Nanobody substitutions against a bacterial carboxymuconolactone decarboxylase-like domain-containing protein

Target: MTNQLTPLPEPWPKDIARLLANYPSSDGYILSLFRTFANSKRFLQKAVPNLLDRDSPLPLRMREIVILRVTANLRCAYEWGVHVAIFANAAKFTPEQIAATTRPAIDETLWAPVEARLIRSIDEICQSAALSPSARAAFEADWRVDQQLEILALCGAYHTVSFVANMAGLPPEDFVAPDIRALAPVRT

Starting nanobody, numbered sequentially along the chain: QVQLVESGGGLVQAGDSLRLACAASGIEYIILTMGWFRQAPGKEREYIARISFLRNKTYYADSVKGRYTISRDNAKNTAYLQMNSLKPEDTANYYCAAEISDGFFPDPEVKRYWGQGTQVTVSS

Folding the sequences together gives this model.
């Protein structure tokens, strides 16, 4: 028996199948990320909070900036691609903005000032687990405390997601178009 | 506020082709499936084709298999129905339908949304 982390193949145990039934599906298909979580009932239930619901204190665009930047910084082509494919249009990203999330340097001409500051804050949080004094001052001026917690929670959750997707070597989902795959962050 | 906008219907002659499109707007979450129903006068509504937005999987009713092809463009939230070798029996009002989740993680309220319908008339 191999201990390789891969999407859990069907048929699923009944208790796992019940939990997976709470995930989006199409004709029984559930995304490979969630089937990978399903290797552990405890992980599937508890390890990654649902931060994509309607009650988020962040606007959709800001939430997706955080997620795309975190997953790009971690070279997680799988999750970055999923979020581009599903949410980039709703978040109103331009093609140039999508590509820019994968580059180390922030092109401030592509973003509103608050968005550029958010991207810089995400980079510091991901790299140092904290903010420099000037970045912290801007962060506290830009975001209410509930939004600050949400940004931090997204950073944490999408580290965990990226670790799982990368360690499982998940290929892109079928719905992630080739032009999106070509832009995806690659590990070097 | 989700809306489905259909286009591409019309009057054609037997043997012709038409291409229907259904574009979804107001999507904050994920489209799971899109497809078409049709209803001819005096007949029951028929689910004729659907496509998964999550994987490369399609389904066709026997009445249209081999003649109709469904496809999708996830970036545009749009499904297309290519209808070839049309017959007078294909005359119907064609309705787009979409299954849309209002959550991505375990928040599985899924609703079906309908377009207004587009008429396809095939003359002999």
């Amino acid at each position: 028996m191999t201990n390789q982390l891969t999407p859990l193949p069907e048929p699923w145990p009944k208790d796992i199948a019940r939990l997976l039934a709470n995930y989006p599906s199409s004709d029984g298909y559930i995304l490979s990320l969630f089937r990978t979580f399903a290797n552990s009932k405890r992980f599937l239930q508890k390890a990654v909070p649902n931060l994509l619901d309607r009650d988020s204190p962040l606007p959709l665009r800001m939430r997706e900036i955080v997620i795309l930047r975190v997953t790009a910084n971690l070279r997680c082509a799988y999750e970055w691609g999923v979020h581009v494919a599903i949410f980039a249009n709703a978040a109103k990203f331009t093609p140039e903005q999508i590509a820019a999330t994968t580059r180390p340097a922030i092109d401030e001409t592509l973003w509103a000032p608050v968005e550029a500051r958010l991207i810089r804050s995400i980079d510091e949080i991901c790299q140092s687990a904290a903010l420099s004094p000037s970045a912290r001052a801007a962060f506290e001026a830009d975001w209410r405390v509930d939004q600050q917690l949400e940004i931090l929670a997204l950073c944490g959750a999408y580290h965990t997601v990226s670790f799982v997707a990368n360690m499982a070597g998940l290929p892109p989902e079928d719905f992630v178009a080739p032009d999106i795959r070509a832009l995806a962050p690659v590990r070097t | 506020q989700v809306q489905l906008v259909e286009s591409g219907g019309g009057l054609v002659q037997a043997g012709d082709s038409l291409r229907l499109a259904c574009a979804a707007s107001g999507i904050e979450y994920i489209i799971l499936t899109m497809g078409w129903f049709r209803q001819a006068p005096g007949k029951e509504r028929e689910y004729i084709a659907r496509i998964s937005f999550l994987r490369n999987k399609t389904y066709y009713a026997d009445s249209v298999k081999g003649r109709y092809t469904i496809s999708r463009d996830n970036a545009k939230n749009t499904a297309y129905l290519q209808m070839n070798s049309l017959k007078p029996e294909d005359t119907a009002n064609y309705y787009c339908a979409a299954e849309i989740s209002d959550g991505f993680f375990p928040d599985p309220e899924v609703k079906r949304y309908w377009g207004q319908g587009t008429q396809v008339t095939v003359s002999s």

All structures here, and all verdicts on whether a change helps binding, are computed rather than measured.

1. S52Y lowers predicted affinity. In CDR2, the binder's S52 hydrogen-bonds to target S26, whereas tyrosine only rests against S26 and D27. Binder T33 also loses its hydrogen bond to S26, and the salt bridge to D27 passes from binder R50 to K57. The ring is probably too bulky for this polar spot.

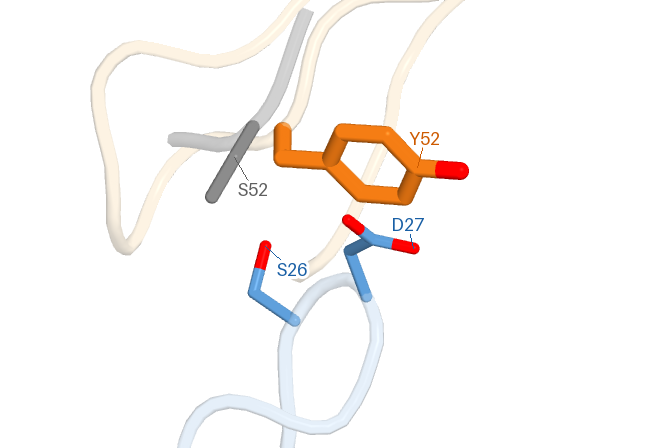
S52Y beside target S26 and D27, with the old side chain gray, the new one orange and target residues blue. The close-ups each come from a single predicted structure, whose polar contacts are dashed; only those that persist from model to model count as bonds in the text.

2. L32E/S52W is far less likely to bind, by the model. Binder L32 in CDR1 normally lies against target P24 and S25, with a backbone hydrogen bond to S26. The mutant yields no reliable complex. Either a charge replacing that leucine or a large ring replacing S52 could be responsible.

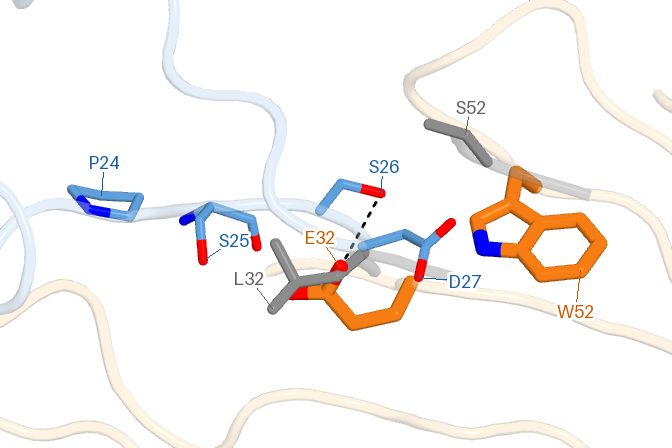
L32E/S52W with target P24, S25, S26 and D27.

3. L32I is expected to hurt. Isoleucine touches only target S26, giving up leucine's contacts with P24 and S25 and its backbone hydrogen bond. The bond from binder T33 to S26 goes too. Both residues are hydrophobic and equal in size, so branching close to the backbone likely spoils the fit.

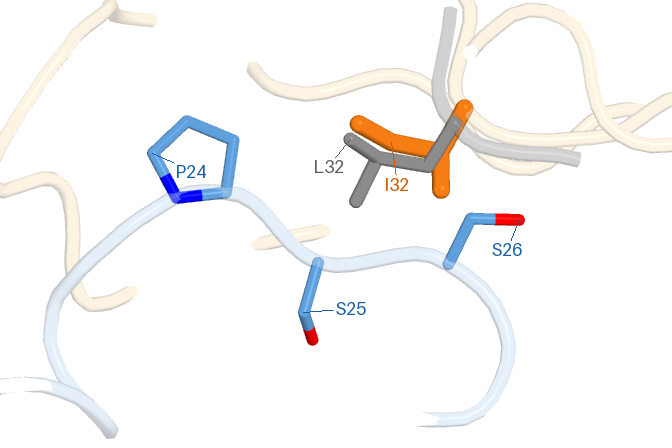
L32I with target P24, S25 and S26.

4. Predicted affinity falls sharply with I30D/P106W. Binder I30 in CDR1 had leaned on target I86, and P106 in CDR3 on N22 and Y23, but the model cannot place the mutant with any certainty. Aspartate suits a hydrophobic neighbor poorly, and tryptophan replaces a compact, rigid proline with bulk. Their effects cannot be separated.

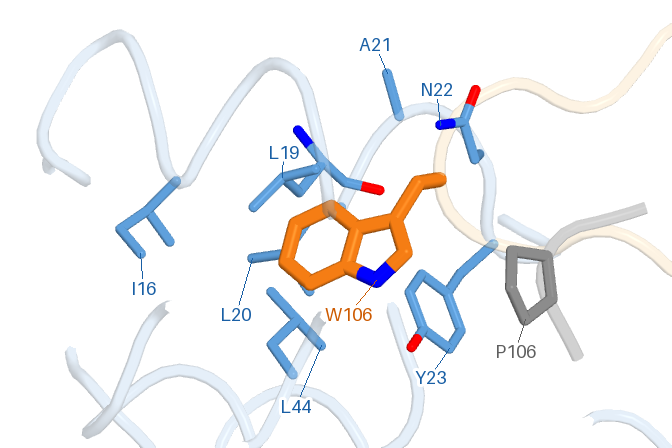
P106W, overlaid on the earlier design's pose, near target residues including A21, N22 and Y23.

5. T33L/F104L is predicted to be advantageous and becomes the running best. In CDR1, L33 trades threonine's hydrogen bond to target S26 for a light brush with S26 and D27. In CDR3, L104 keeps the hydrophobic contacts with target L52, I86 and F87, though phenylalanine also reached L31 and F34. Leucine may sit more comfortably there, but the contacts do not explain the gain, and neither substitution can be credited alone.

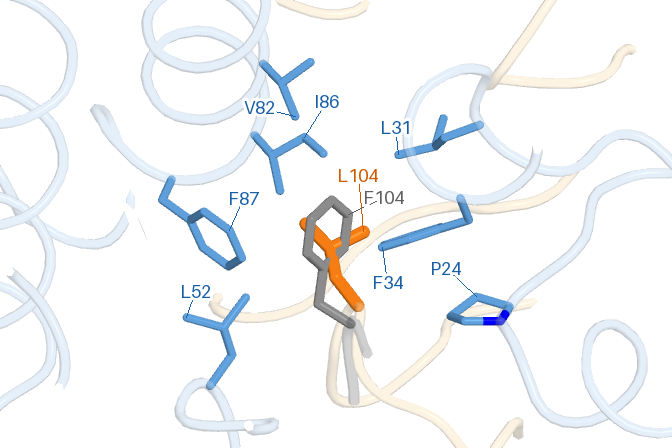
F104L among target residues including L31, F34, L52, I86 and F87.

6. R55I leaves predicted affinity about the same. Arginine and isoleucine at this CDR2 position both lie against the target's Y29, suggesting that the contact needs no charge. Nearby, binder L33 and K57 pick up contacts with target D27, while N56 leaves D174. The running best keeps R55.

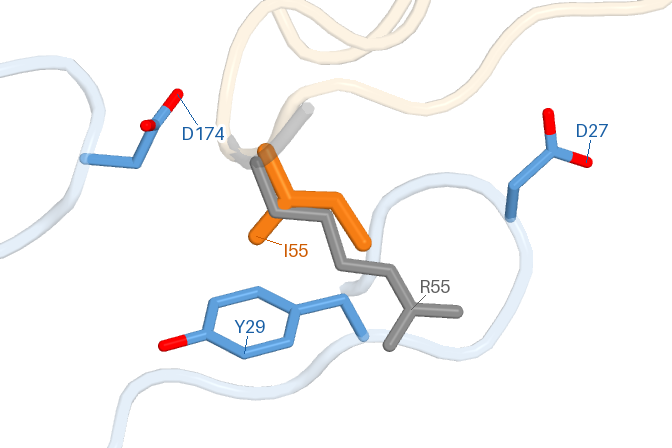
R55I with target D27, Y29 and D174.

7. D107N is predicted to be tolerated, with no clear gain, and is not kept. Either residue at this CDR3 position touches target N22 and hydrogen-bonds to it backbone to backbone. That bond does not use the side chain, which probably explains why removing the charge matters little.

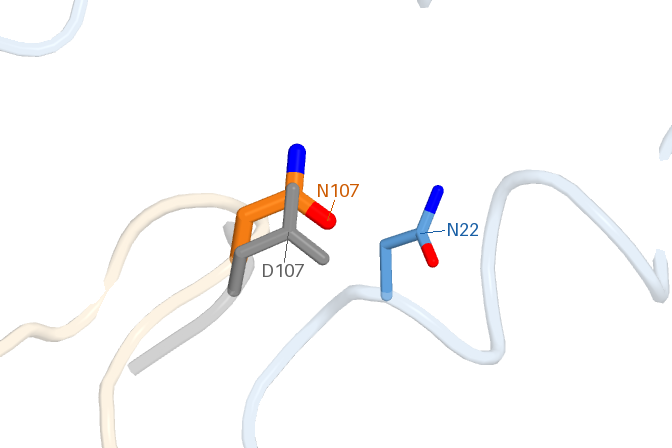
D107N beside target N22.

8. With L54W, predicted affinity is higher, and the substitution joins the running best. Leucine in CDR2 touched target S26, Y29 and F175. Tryptophan keeps these, extends to P24, S25 and L31, and adds a backbone hydrogen bond to S26. Binder F53 and K57 gain hydrogen bonds to S26 and the D27 backbone, respectively. The broad indole seems to fill this site and settle the loop, outweighing lost contacts with target R54 and D174.

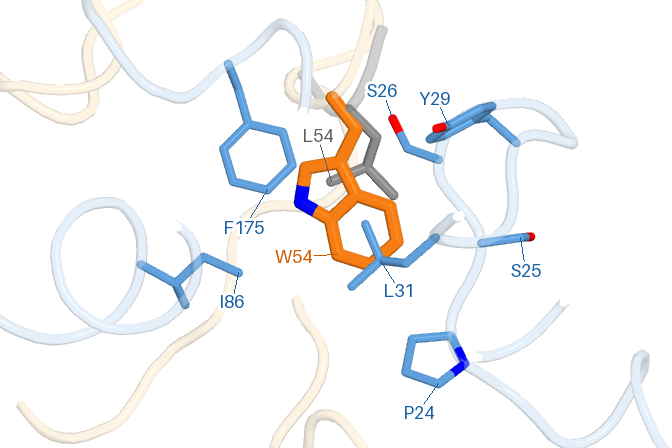
L54W with target P24, S25, S26, Y29, L31, I86 and F175.

9. W54A/F105Y is expected to hurt badly. Alanine retains only the backbone hydrogen bond to target S26 and contact with Y29, and the hydrogen bonds from binder S52 and K57 vanish. In CDR3, Y105 touches the same target residues as phenylalanine: F34, V48, N50 and L52. Losing the indole is the more obvious suspect, but the added hydroxyl could also be costly in mostly nonpolar surroundings.

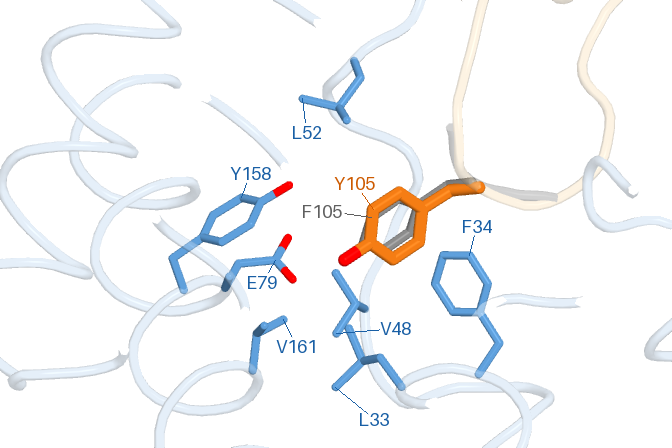
F105Y among target residues including F34, V48, L52 and Y158.

10. D107N, now on the design carrying W54, again makes little difference to predicted affinity. Asparagine preserves both the contact and the backbone hydrogen bond with target N22, supporting the idea that the main chain matters more here than the charge. D107 stays.

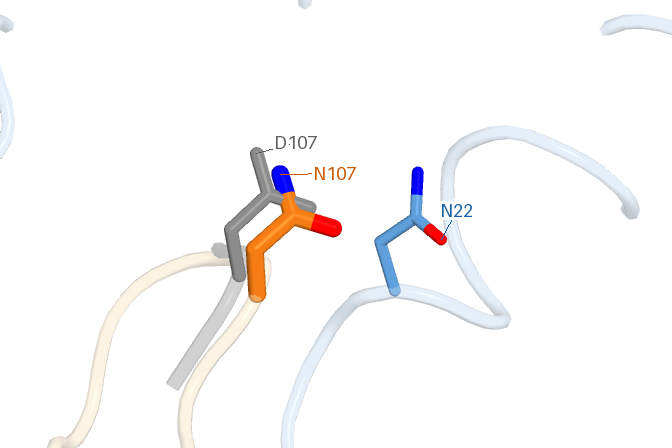
D107N and target N22 in the W54 background.

11. W54Q is predicted to be severely damaging. Glutamine keeps the backbone hydrogen bond to target S26 and still touches F175, but no longer covers P24, S25, Y29 or L31. Binder L104 loses L31 as well. A narrow polar side chain apparently cannot replace the indole's surface, even with that hydrogen bond intact.

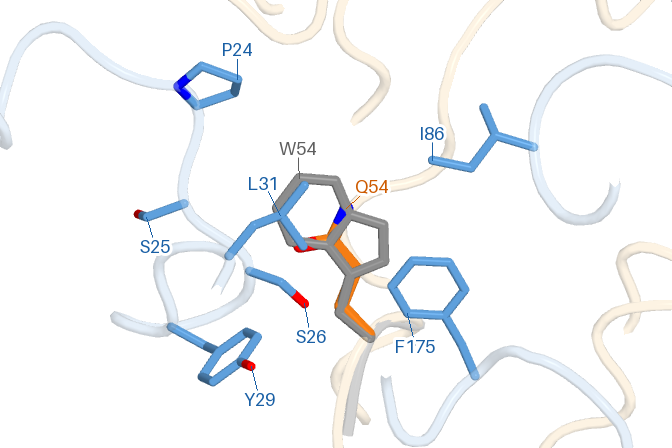
W54Q with target P24, S25, S26, Y29, L31, I86 and F175.

12. F105G is more likely to bind, by the model, and is carried forward. Phenylalanine sat against target F34, V48, N50 and L52, while glycine only grazes N22, Y23, P24, N50 and L52. Binder P106 gains contact with N50, and L104 loses one with F34. Lost packing does not explain an improvement, but glycine may relieve crowding or let CDR3 bend into a better shape.

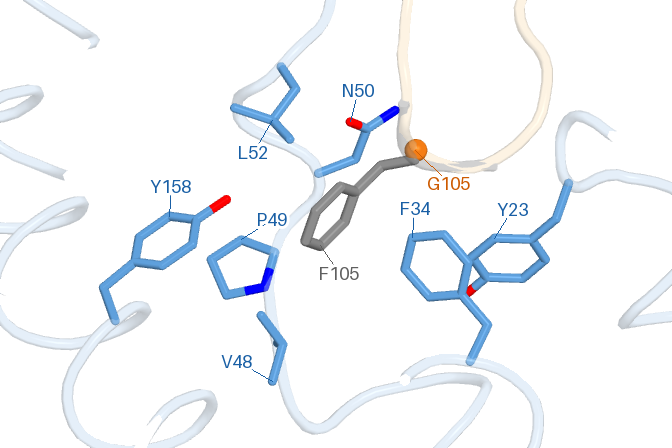
F105G near target residues including F34, V48, N50 and L52.

13. Predicted affinity is much lower for W54I. Isoleucine reaches target S26, Y29 and F175 but misses P24, S25 and L31. Its backbone hydrogen bond to S26 is gone, as are the bonds from binder F53 to S26 and K57 to D27. Hydrophobicity alone seems insufficient without tryptophan's breadth.

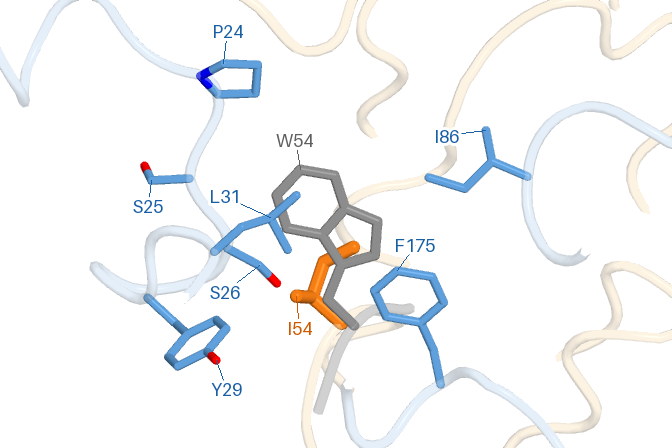
W54I with target P24, S25, S26, Y29, L31, I86 and F175.

14. K57S is predicted to be roughly neutral, so K57 remains. This CDR2 lysine lies against target D27 and hydrogen-bonds to its backbone, and serine makes its own hydrogen bond to D27. Binder F53 and W54 lose their backbone bonds to S26, while L33 gains a contact there. A positive charge appears unnecessary at this position.

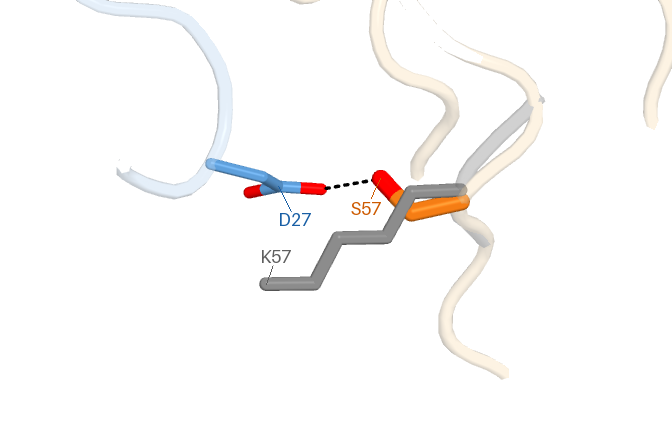
K57S beside target D27.

15. I30V is expected neither to help nor to hurt noticeably, and is not adopted. Valine touches target I86 and F87 just as isoleucine does, and binder K57 gains a salt bridge to D27. A slightly smaller branched hydrophobe seems sufficient for this patch.

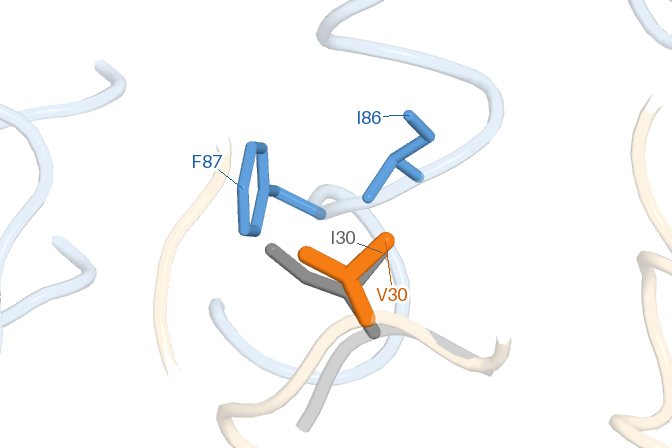
I30V against target I86 and F87.

16. Y29G is tolerated, by the model, without improving on the running best. By this stage the binder's Y29 in CDR1 has no consistent contact with the target, so there is probably little to lose by removing its ring. Glycine skims target F87, and binder L104 loses its contact with that residue.

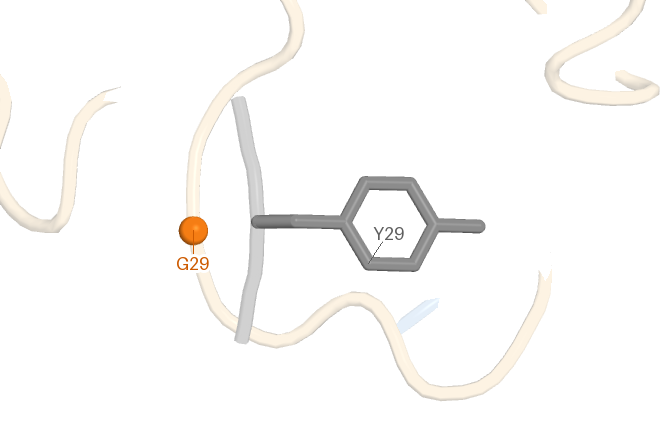
Binder Y29G, with no target residue close enough to be drawn.

17. F53M/W54F is predicted to be very damaging. In CDR2, M53 keeps the backbone hydrogen bond to target S26. So does F54, which also touches Y29, L31 and F175 but falls short of P24 and S25. Binder K57 loses its bond to D27, and L104 its contact with F87. The smaller ring at 54 is a plausible cause, though F53M may contribute.

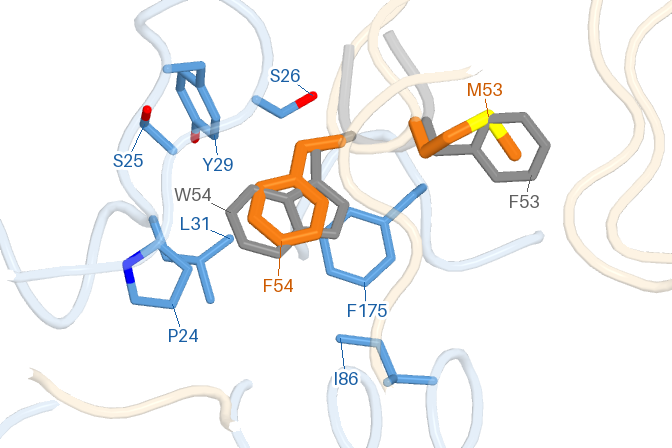
F53M/W54F with target P24, S25, S26, Y29, L31, I86 and F175.

The best design overall carries T33L/L54W/F104L/F105G. It has a confidently modelled interface and is predicted to be far more likely to bind than the starting nanobody.

Final sequence: QVQLVESGGGLVQAGDSLRLACAASGIEYIILLMGWFRQAPGKEREYIARISFWRNKTYYADSVKGRYTISRDNAKNTAYLQMNSLKPEDTANYYCAAEISDGLGPDPEVKRYWGQGTQVTVSS

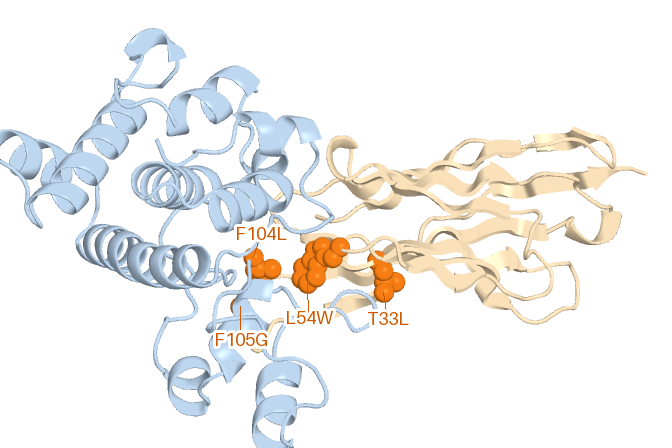
The final complex, with the target pale blue, the binder pale orange and side chains that differ from the start as orange spheres.

The predictions favor a binder that grips the target loop from N22 to L31 and covers the hydrophobic surface around L52, I86 and F87. The clearest preference is for tryptophan at binder position 54, spanning target P24, S25, S26, Y29, L31 and F175. Every design tried with a smaller residue there compared poorly. Around it, the model prefers leucine to isoleucine at 32 and a small hydrogen-bonding serine at 52, while binder R50 pairs with target D27.

On the hydrophobic surface, moderate aliphatic side chains suffice: isoleucine or valine at binder 30, and leucine at 104, which was favored together with leucine at 33. Glycine is preferred to phenylalanine at 105, followed by P106 and a backbone hydrogen bond from 107 to target N22. Binder positions 29, 55, 57 and 107 each accept the one substitution tried. The predictions argue against shrinking W54 or putting an aromatic ring at 52. Acids at 30 or 32 and tryptophan at 106 are also best avoided, although these were tested only in double mutants.